Researcher: The target is the Immunity protein 40 domain-containing protein from Deminuibacter soli: MQLMNFYAARIPILGGDIYECTNNVMSSNYDNWYCDKLPGEATDEFLNRSIMKSKNYIEAYQNKDPDKIFFVLVPAI

The starting antibody Fv, numbered sequentially along each chain, is: VH: QVQLQQSGPELVRPGASVKISCKASGYASSYLFINWVKQRPGQGLEWIGWILTYNGQTKYNEKFKGKATLTVDKSSSTAFMQLSSLTSEDSAVYFCATLGFNALLYWGQGTTVTVSS VL: DIVMTQAAFSNPVTLGTSASISCRSSKSSKSSKSSRILYWYLQRPGQSPQLLIYRLSRRLSGVPDRFSGSGSGTDFALRISRVEAEDVGVYYCGQDLDLSATFGTGTKLELK

The predicted pose of the binder on its target:
């Protein structure tokens, strides 16, 4: 899964965008999540927290039934 | 680290076509919306369109339909823009940028296209 | 058809003082998730644009807190407190509607 690739590369996730695919056409529904680095947070702490927040958001969102929901991660630099 | 690397400057004749590239590196995702933006010297930014690396879907600013053609090589995460029937009005810097938070988040360095007679 | 209008120049500012850059959108949707899709970019001379503010008022990670975005309806502003020399450049507002980007006309920020 994409999250594990970012974790392995040590790339924190700033958040993500949600897209819907209807009749093979992608569109934005303008939902997103974000994860800002906290004051004093170590780089490894931010990495782990951002990955976990992204995982939790995606898992909770899937309860909403669209078969054609796509999550696009926004990586940190 | 996420980077968008664009191809080098192009000097071309009126009536010709040019194809420029934008390679995304440091992404671990096949879902990149690669946008293209035109900026003429001393002018503002004009959105041309985007291509989704996942499936090659495109969307164009109506102004650029027939002028710009967007394609992608999914395996290398490289987007291409071909500009056809070049005129002096096509002389500009062309940027690629990825979409994030519904905005143009990460930008390439720009490719200068000069159309000279 | 969305048009975003900015004054071509701000009033020149003194280092350490505040500046405000305005953006006016032609009529578009509001009062929903989509109505908050307004952005601010800075383009320094010879550089690519860089995103500063997304979703009306959120600063991108690494953008100083002296930048703040605000507005509603068709009228939006970027405020820059304690202007520094590196803030010089052209500021573009932007809006996305149904995955179609539109840029404002750009406002050049200059120092006295």
């Amino acid at each position: 899964m994409q999250l594990m690739n970012f974790y392995a590369a040590r790339i924190p996730i700033l958040g993500g965008d949600i897209y819907e695919c209807t009749n093979n056409v992608m569109s934005s529904n303008y939902d997103n999540w974000y994860c800002d680095k906290l004051p004093g947070e170590a780089t490894d702490e931010f990495l782990n927290r951002s990955i976990m927040k992204s995982k939790n958001y995606i898992e909770a969102y899937q309860n909403k039934d669209p078969d054609k929901i796509f999550f696009v991660l926004v990586p940190a630099i | 680290q996420v980077q968008l690397q664009q191809s080098g400057p192009e000097l071309v004749r009126p009536g010709a076509s040019v194809k420029i590239s934008c390679k995304a590196s440091g992404y671990a995702s096949s879902y990149l919306f690669i946008n293209w933006v035109k900026q003429r010297p001393g002018q503002g930014l004009e959105w041309i369109g985007w291509i989704l690396t996942y499936n090659g879907q495109t969307k164009y600013n109506e102004k650029f339909k027939g002028k710009a053609t967007l394609t992608v090589d999914k395996s290398s995460s490289t987007a291409f823009m071909q500009l056809s029937s070049l005129t002096s009005e096509d002389s500009a810097v062309y940027f690629c940028a990825t979409l994030g938070f519904n905005a143009l988040l990460y930008w390439g360095q720009g490719t200068t296209v000069t159309v000279s007679s | 058809d969305i048009v975003m209008t900015q004054a071509a120049f701000s009033n020149p500012v003194t280092l350490g003082t505040s500046a405000s850059i305005s953006c006016r959108s032609s009529k578009s949707s509001k009062s929903s998730k989509s109505s908050r899709i307004l952005y601010w970019y800075l383009q320094r001379p010879g550089q690519s644009p860089q995103l500063l503010i997304y979703r009306l008022s959120r600063r991108l990670s690494g953008v100083p807190d002296r930048f703040s975005g605000s507005g509603s309806g068709t009228d939006f502003a970027l405020r820059i407190s304690r202007v520094e020399a590196e803030d010089v450049g052209v500021y573009y507002c932007g809006q996305d509607l149904d995955l179609s980007a539109t840029f404002g006309t750009g406002t050049k920020l200059e120092l006295k």

Modeller: All structures and binding effects here come from computation rather than measurement.

Researcher: What does VL Leu99 to Val do?

Modeller: It scores level with the baseline and is not kept. Leucine in this CDR-L3 position rests against target Tyr19, Met26, Ser27 and Ser28. The shorter valine gives up only Ser28, suggesting that it still covers enough of the patch.

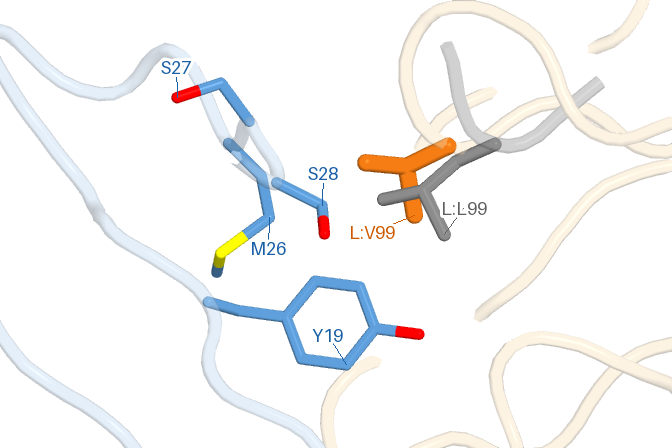
VL Leu99 to Val beside target Tyr19, Met26, Ser27 and Ser28, with the old side chain gray, the new one orange and the target blue. Here and below, any dashes link polar atoms that lie close in one sampled model; the text follows the consensus of the predictions, so the two can differ.

Researcher: How about VH Ser29 to Tyr together with VH Tyr106 to Arg?

Modeller: The pair makes no real difference. In CDR-H1, position 29 loses its hydrogen bond to target Gln2. In CDR-H3, arginine keeps tyrosine's contact with target Ile77 but not its hydrogen bond to the Pro75 backbone. Neither bond appears essential.

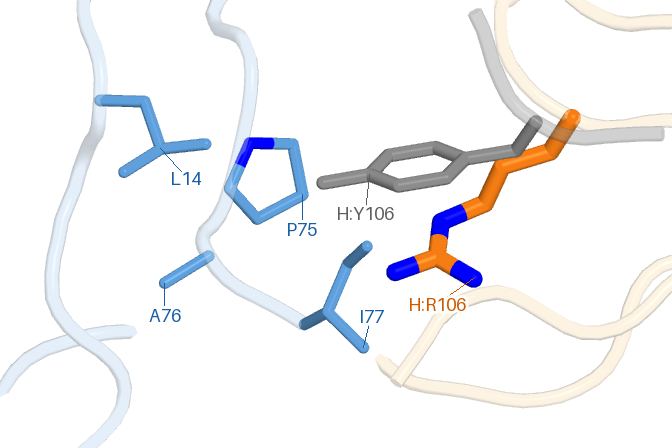
VH Tyr106 to Arg, with target Leu14, Pro75, Ala76 and Ile77.

Researcher: And VH Gln57 to Trp, in CDR-H2?

Modeller: Predicted binding stays about the same. Glutamine only grazes target Asn24, Val25 and Met26, whereas the broad indole ring lies against Cys21, Asn24 and Met26. Covering more surface does not automatically help.

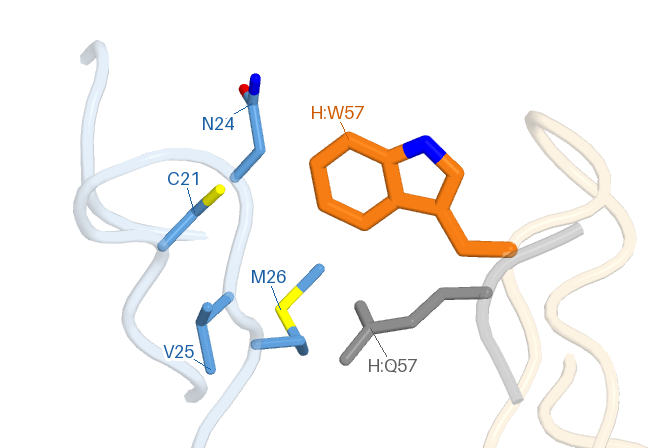
VH Gln57 to Trp near target Cys21, Asn24, Val25 and Met26.

Researcher: What happens with VH Tyr54 to Phe?

Modeller: It ties with the baseline. Without its hydroxyl, this CDR-H2 ring no longer sits steadily against target Phe70, and VH Tyr31 leaves that residue too. VL Asp96 gains a hydrogen bond to target Tyr30, which might compensate.

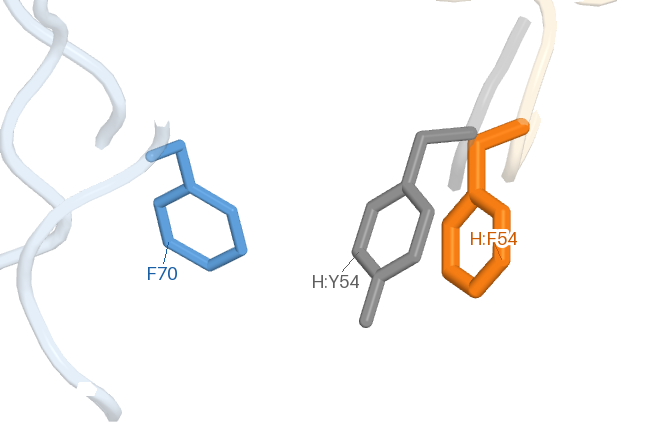
VH Tyr54 to Phe, with target Phe70.

Researcher: What about VH Ser29 to Phe?

Modeller: The score hardly moves. Serine's hydrogen bond to target Gln2 goes, and VH Tyr31 touches Gln2 instead. Like tyrosine before it, phenylalanine finds no lasting contact, so an aromatic ring seems to have little to offer here.

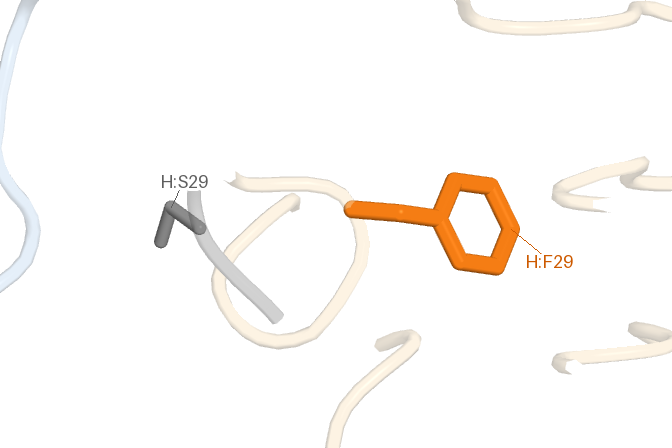
VH Ser29 to Phe, with the old binder laid onto the new pose and no target residue near enough to draw.

Researcher: In CDR-H3, how does VH Asn102 to Leu fare?

Modeller: It is neither a better nor a poorer predicted binder. Asparagine hydrogen-bonds to target Ser28 and leans on Tyr30. Leucine cannot make that bond, but keeps Tyr30 and adds Tyr19, apparently an even trade of polar for hydrophobic contact.

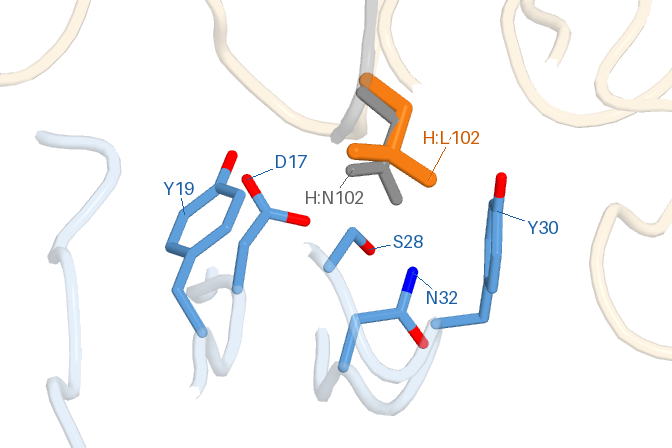
VH Asn102 to Leu among target Asp17, Tyr19, Ser28, Tyr30 and Asn32.

Researcher: And VH Asn102 to His?

Modeller: That also matches the baseline. The polar imidazole ring preserves the bond to target Ser28 and the contact with Tyr30, while reaching Asp17 and Tyr19. The contacts do not explain why this brings no gain.

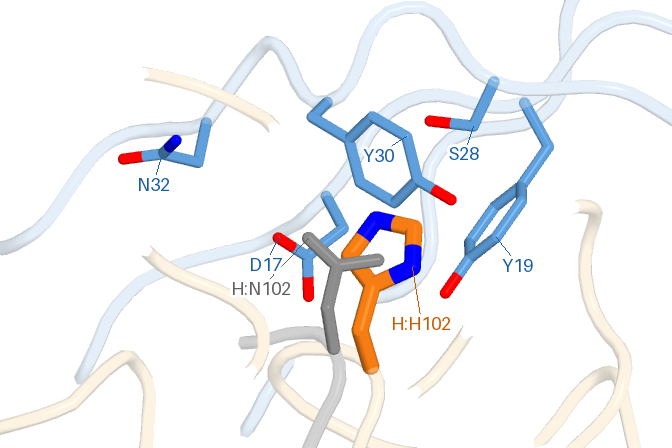
VH Asn102 to His among target Asp17, Tyr19, Ser28, Tyr30 and Asn32.

Researcher: What does VH Phe101 to Ser do?

Modeller: It scores far below the baseline. This CDR-H3 phenylalanine nestles against target Leu14, Gly15, Tyr34 and Val74, and its backbone hydrogen-bonds to Asp17. With serine, the complex cannot be modelled reliably. A small polar side chain probably leaves this largely hydrophobic site unfilled.

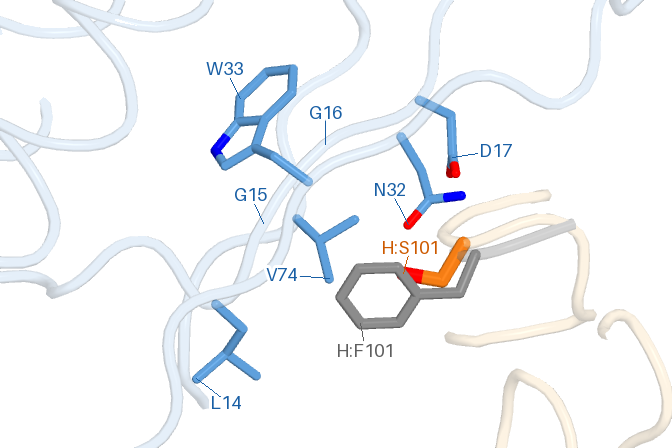
VH Phe101 to Ser, with target Leu14, Gly15, Gly16, Asp17, Asn32, Trp33 and Val74.

Researcher: How do VL Arg58 to Leu and VL Leu97 to Lys do together?

Modeller: They give a poorer predicted binder. In CDR-L2, leucine keeps arginine's contact with target Tyr34 but cannot form its salt bridge with Asp36. Position 97, in CDR-L3, only brushes target Tyr30 either way. The missing salt bridge is a plausible cause, though neither mutation is tested alone.

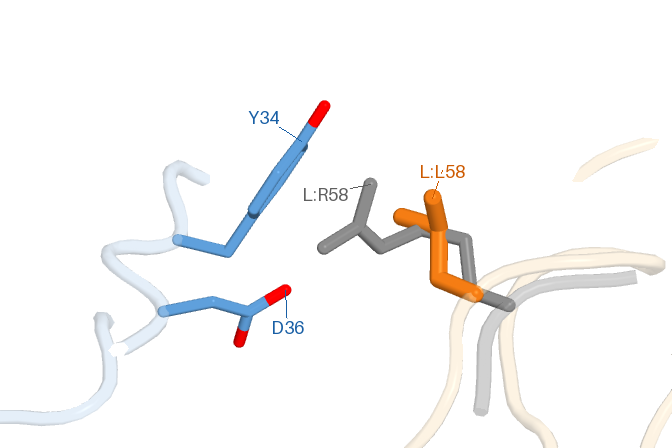
VL Arg58 to Leu beside target Tyr34 and Asp36.

Researcher: What about VL Ile37 to Met, in CDR-L1?

Modeller: The outcome is essentially unchanged. Both side chains lie against target Tyr30, so a flexible hydrophobic group seems to serve as well as a branched one. The starting design is still the baseline.

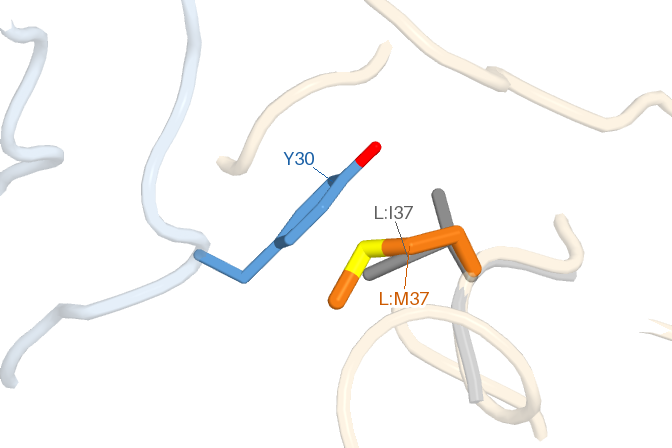
VL Ile37 to Met beside target Tyr30.

Researcher: And VH Asn55 to Val with VL Leu99 to Ala?

Modeller: This round scores below the baseline. Position 55, in CDR-H2, has no stable target contact before or after. Alanine at VL 99 loses target Tyr19 and Ser28 and only skims Met26 and Ser27. Since valine is tolerated there, alanine may be too small, but the VH mutation could contribute.

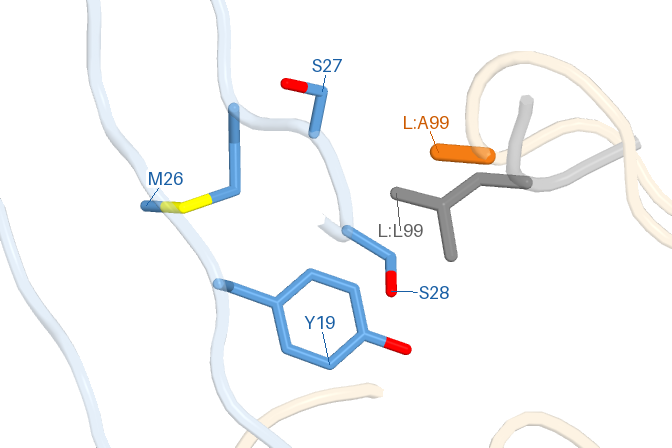
VL Leu99 to Ala, with target Tyr19, Met26, Ser27 and Ser28.

Researcher: What comes of VH Phe101 to Asp?

Modeller: It is a much poorer predicted binder, and no trustworthy binding pose emerges. Aspartate removes the ring that meets target Leu14, Gly15, Tyr34 and Val74, and would bring negative charge near Asp17. Because neutral serine also does badly, the lost hydrophobic bulk is the likelier shared cause.

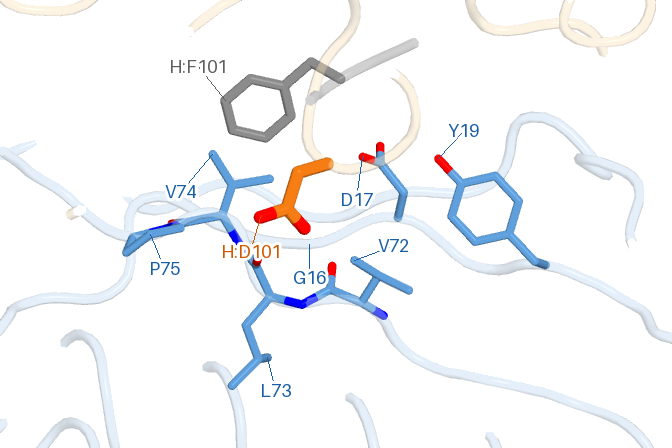
VH Phe101 to Asp, laid onto the earlier design's pose, with target Gly16, Asp17, Tyr19, Val72, Leu73, Val74 and Pro75.

Researcher: How does VH Tyr31 to Asn fare?

Modeller: It scores above the baseline and replaces it. Tyrosine lies against target Phe70 and Val72, whereas asparagine makes a backbone hydrogen bond to Gln2, which VH Ser29 releases. VH Ala28 gains a backbone hydrogen bond to target Asn5, VH Ser30 meets Phe6, and VH Phe33 reaches Val72. The smaller residue may let CDR-H1 settle against the target's N-terminal helix.

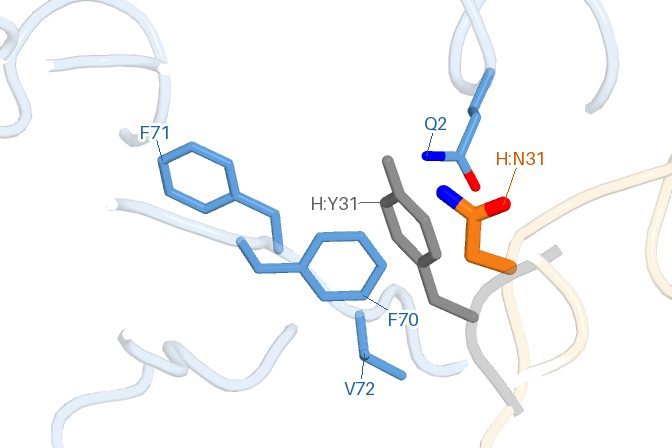
VH Tyr31 to Asn, with target Gln2, Phe70, Phe71 and Val72.

Researcher: On that baseline, what about VH Ser29 to Asn plus VL Ala101 to Pro?

Modeller: The result is a better predicted binder, and both mutations carry forward. Ser29 only grazes target Asn5, and neither new residue makes a steady target contact. Elsewhere, VH Asn102 and VL Arg55 gain hydrogen bonds to target Asn32. Proline might stiffen CDR-L3, but the effect looks indirect and cannot be assigned to either mutation.

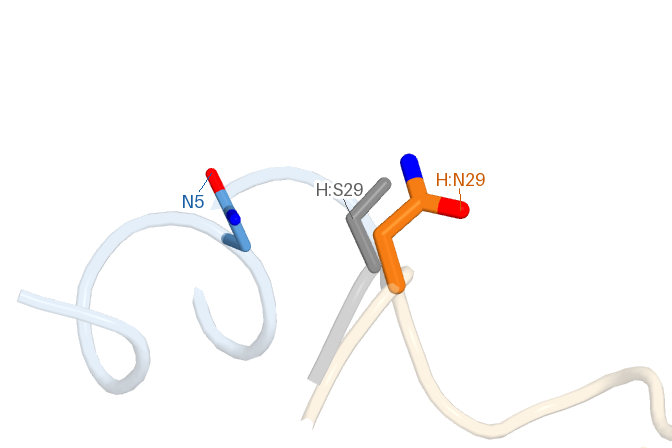
VH Ser29 to Asn near target Asn5.

Researcher: And VH Leu52 to Phe, in CDR-H2?

Modeller: It scores above the baseline, so it is kept. Leucine touches only target Phe70, while phenylalanine spans Met26, Phe70 and Val72, and VH Trp50 also meets Met26. The larger ring probably fills this hydrophobic patch better, even though VH Asn31 loses a contact with target Phe70 and VL Arg55 loses its bond to Asn32.

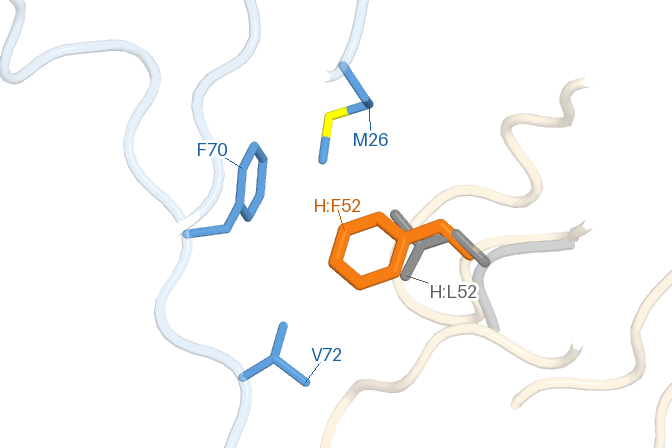
VH Leu52 to Phe against target Met26, Phe70 and Val72.

Researcher: What do VH Asn102 to Glu and VH Tyr106 to Phe do together?

Modeller: They come out even with the baseline and are not kept. Glutamate retains the bond to target Ser28, touches Tyr30 and adds a backbone hydrogen bond with Asp17, but puts two negative charges close together. A new salt bridge from VL Arg55 to Asp17 may offset that. Phenylalanine still rests on target Pro75 and Ile77, without the hydroxyl that bonds to the Pro75 backbone.

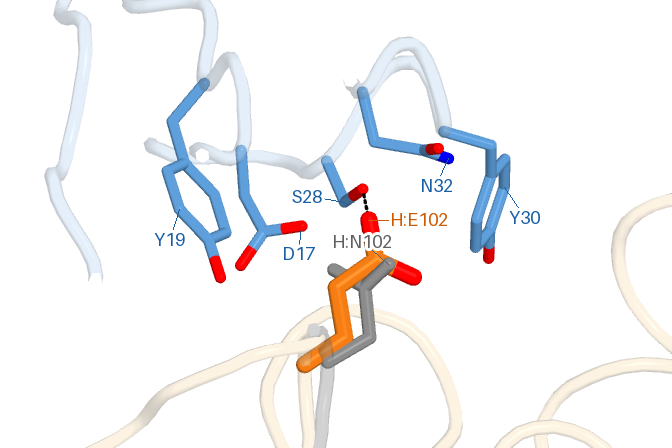
VH Asn102 to Glu among target Asp17, Tyr19, Ser28, Tyr30 and Asn32.

Researcher: How about VH Phe33 to Asp with VH Leu105 to Phe?

Modeller: That pair scores far below the baseline. In CDR-H1, aspartate loses all of phenylalanine's contacts with target Tyr19, Met26 and Val72. In CDR-H3, position 105 goes from brushing target Val74 to pressing on Val74 and Ile77. VH Tyr27 shifts off target Pro75, and VH Ala28 leaves Asn5 and Phe6. Swapping a ring for a charge at a hydrophobic patch is the likely cost, although crowding at 105 could share the blame.

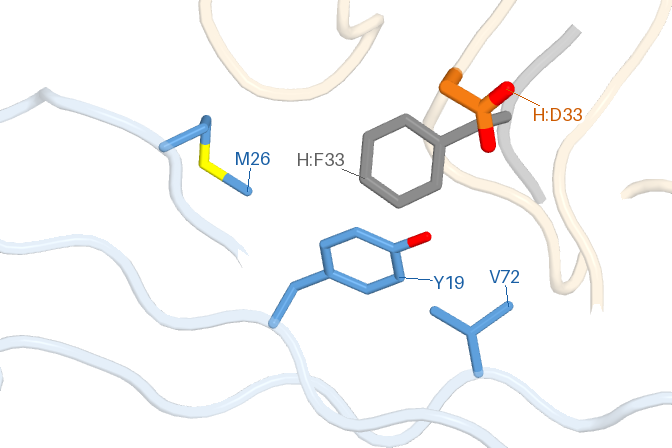
VH Phe33 to Asp, with target Tyr19, Met26 and Val72.

Researcher: Which design is best overall?

Modeller: The one carrying VH Ser29 to Asn, Tyr31 to Asn and Leu52 to Phe, plus VL Ala101 to Pro. It is a far better predicted binder than the start, with a confidently modelled interface.

Its sequence is: VH: QVQLQQSGPELVRPGASVKISCKASGYANSNLFINWVKQRPGQGLEWIGWIFTYNGQTKYNEKFKGKATLTVDKSSSTAFMQLSSLTSEDSAVYFCATLGFNALLYWGQGTTVTVSS VL: DIVMTQAAFSNPVTLGTSASISCRSSKSSKSSKSSRILYWYLQRPGQSPQLLIYRLSRRLSGVPDRFSGSGSGTDFALRISRVEAEDVGVYYCGQDLDLSPTFGTGTKLELK

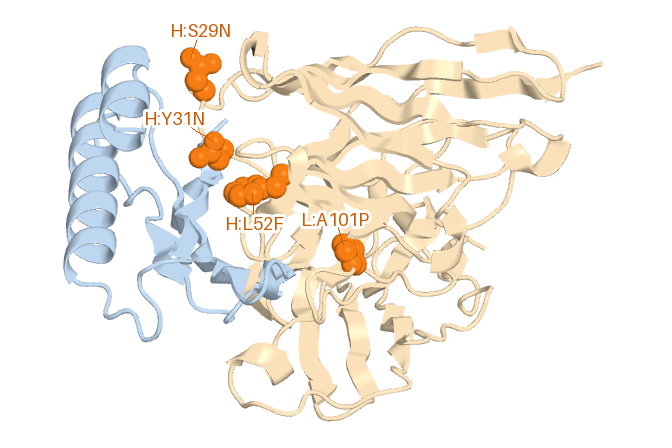
The whole final complex, with the target pale blue, the binder pale orange and side chains that differ from the start as orange spheres.

Researcher: What does this target want from a binder?

Modeller: The predictions favor aromatic rings on two largely hydrophobic patches: VH Phe101 against target Leu14, Gly15, Tyr34 and Val74, and VH Phe33 and Phe52 across Tyr19, Met26, Phe70 and Val72. They prefer asparagine to tyrosine at VH 31, near the target's N-terminal helix. VH Asn29 and VL Pro101 help as a pair, for unclear reasons.

With less certainty, they favor a positive charge at VL 58 facing target Asp36, and a hydrophobic side chain at least as large as valine at VL 99. VH 102 and 106 tolerate varied chemistry, and extra bulk at VH 29 or 57 earns nothing. Above all, they argue against small polar or acidic residues at VH 101, and probably against an acid at VH 33.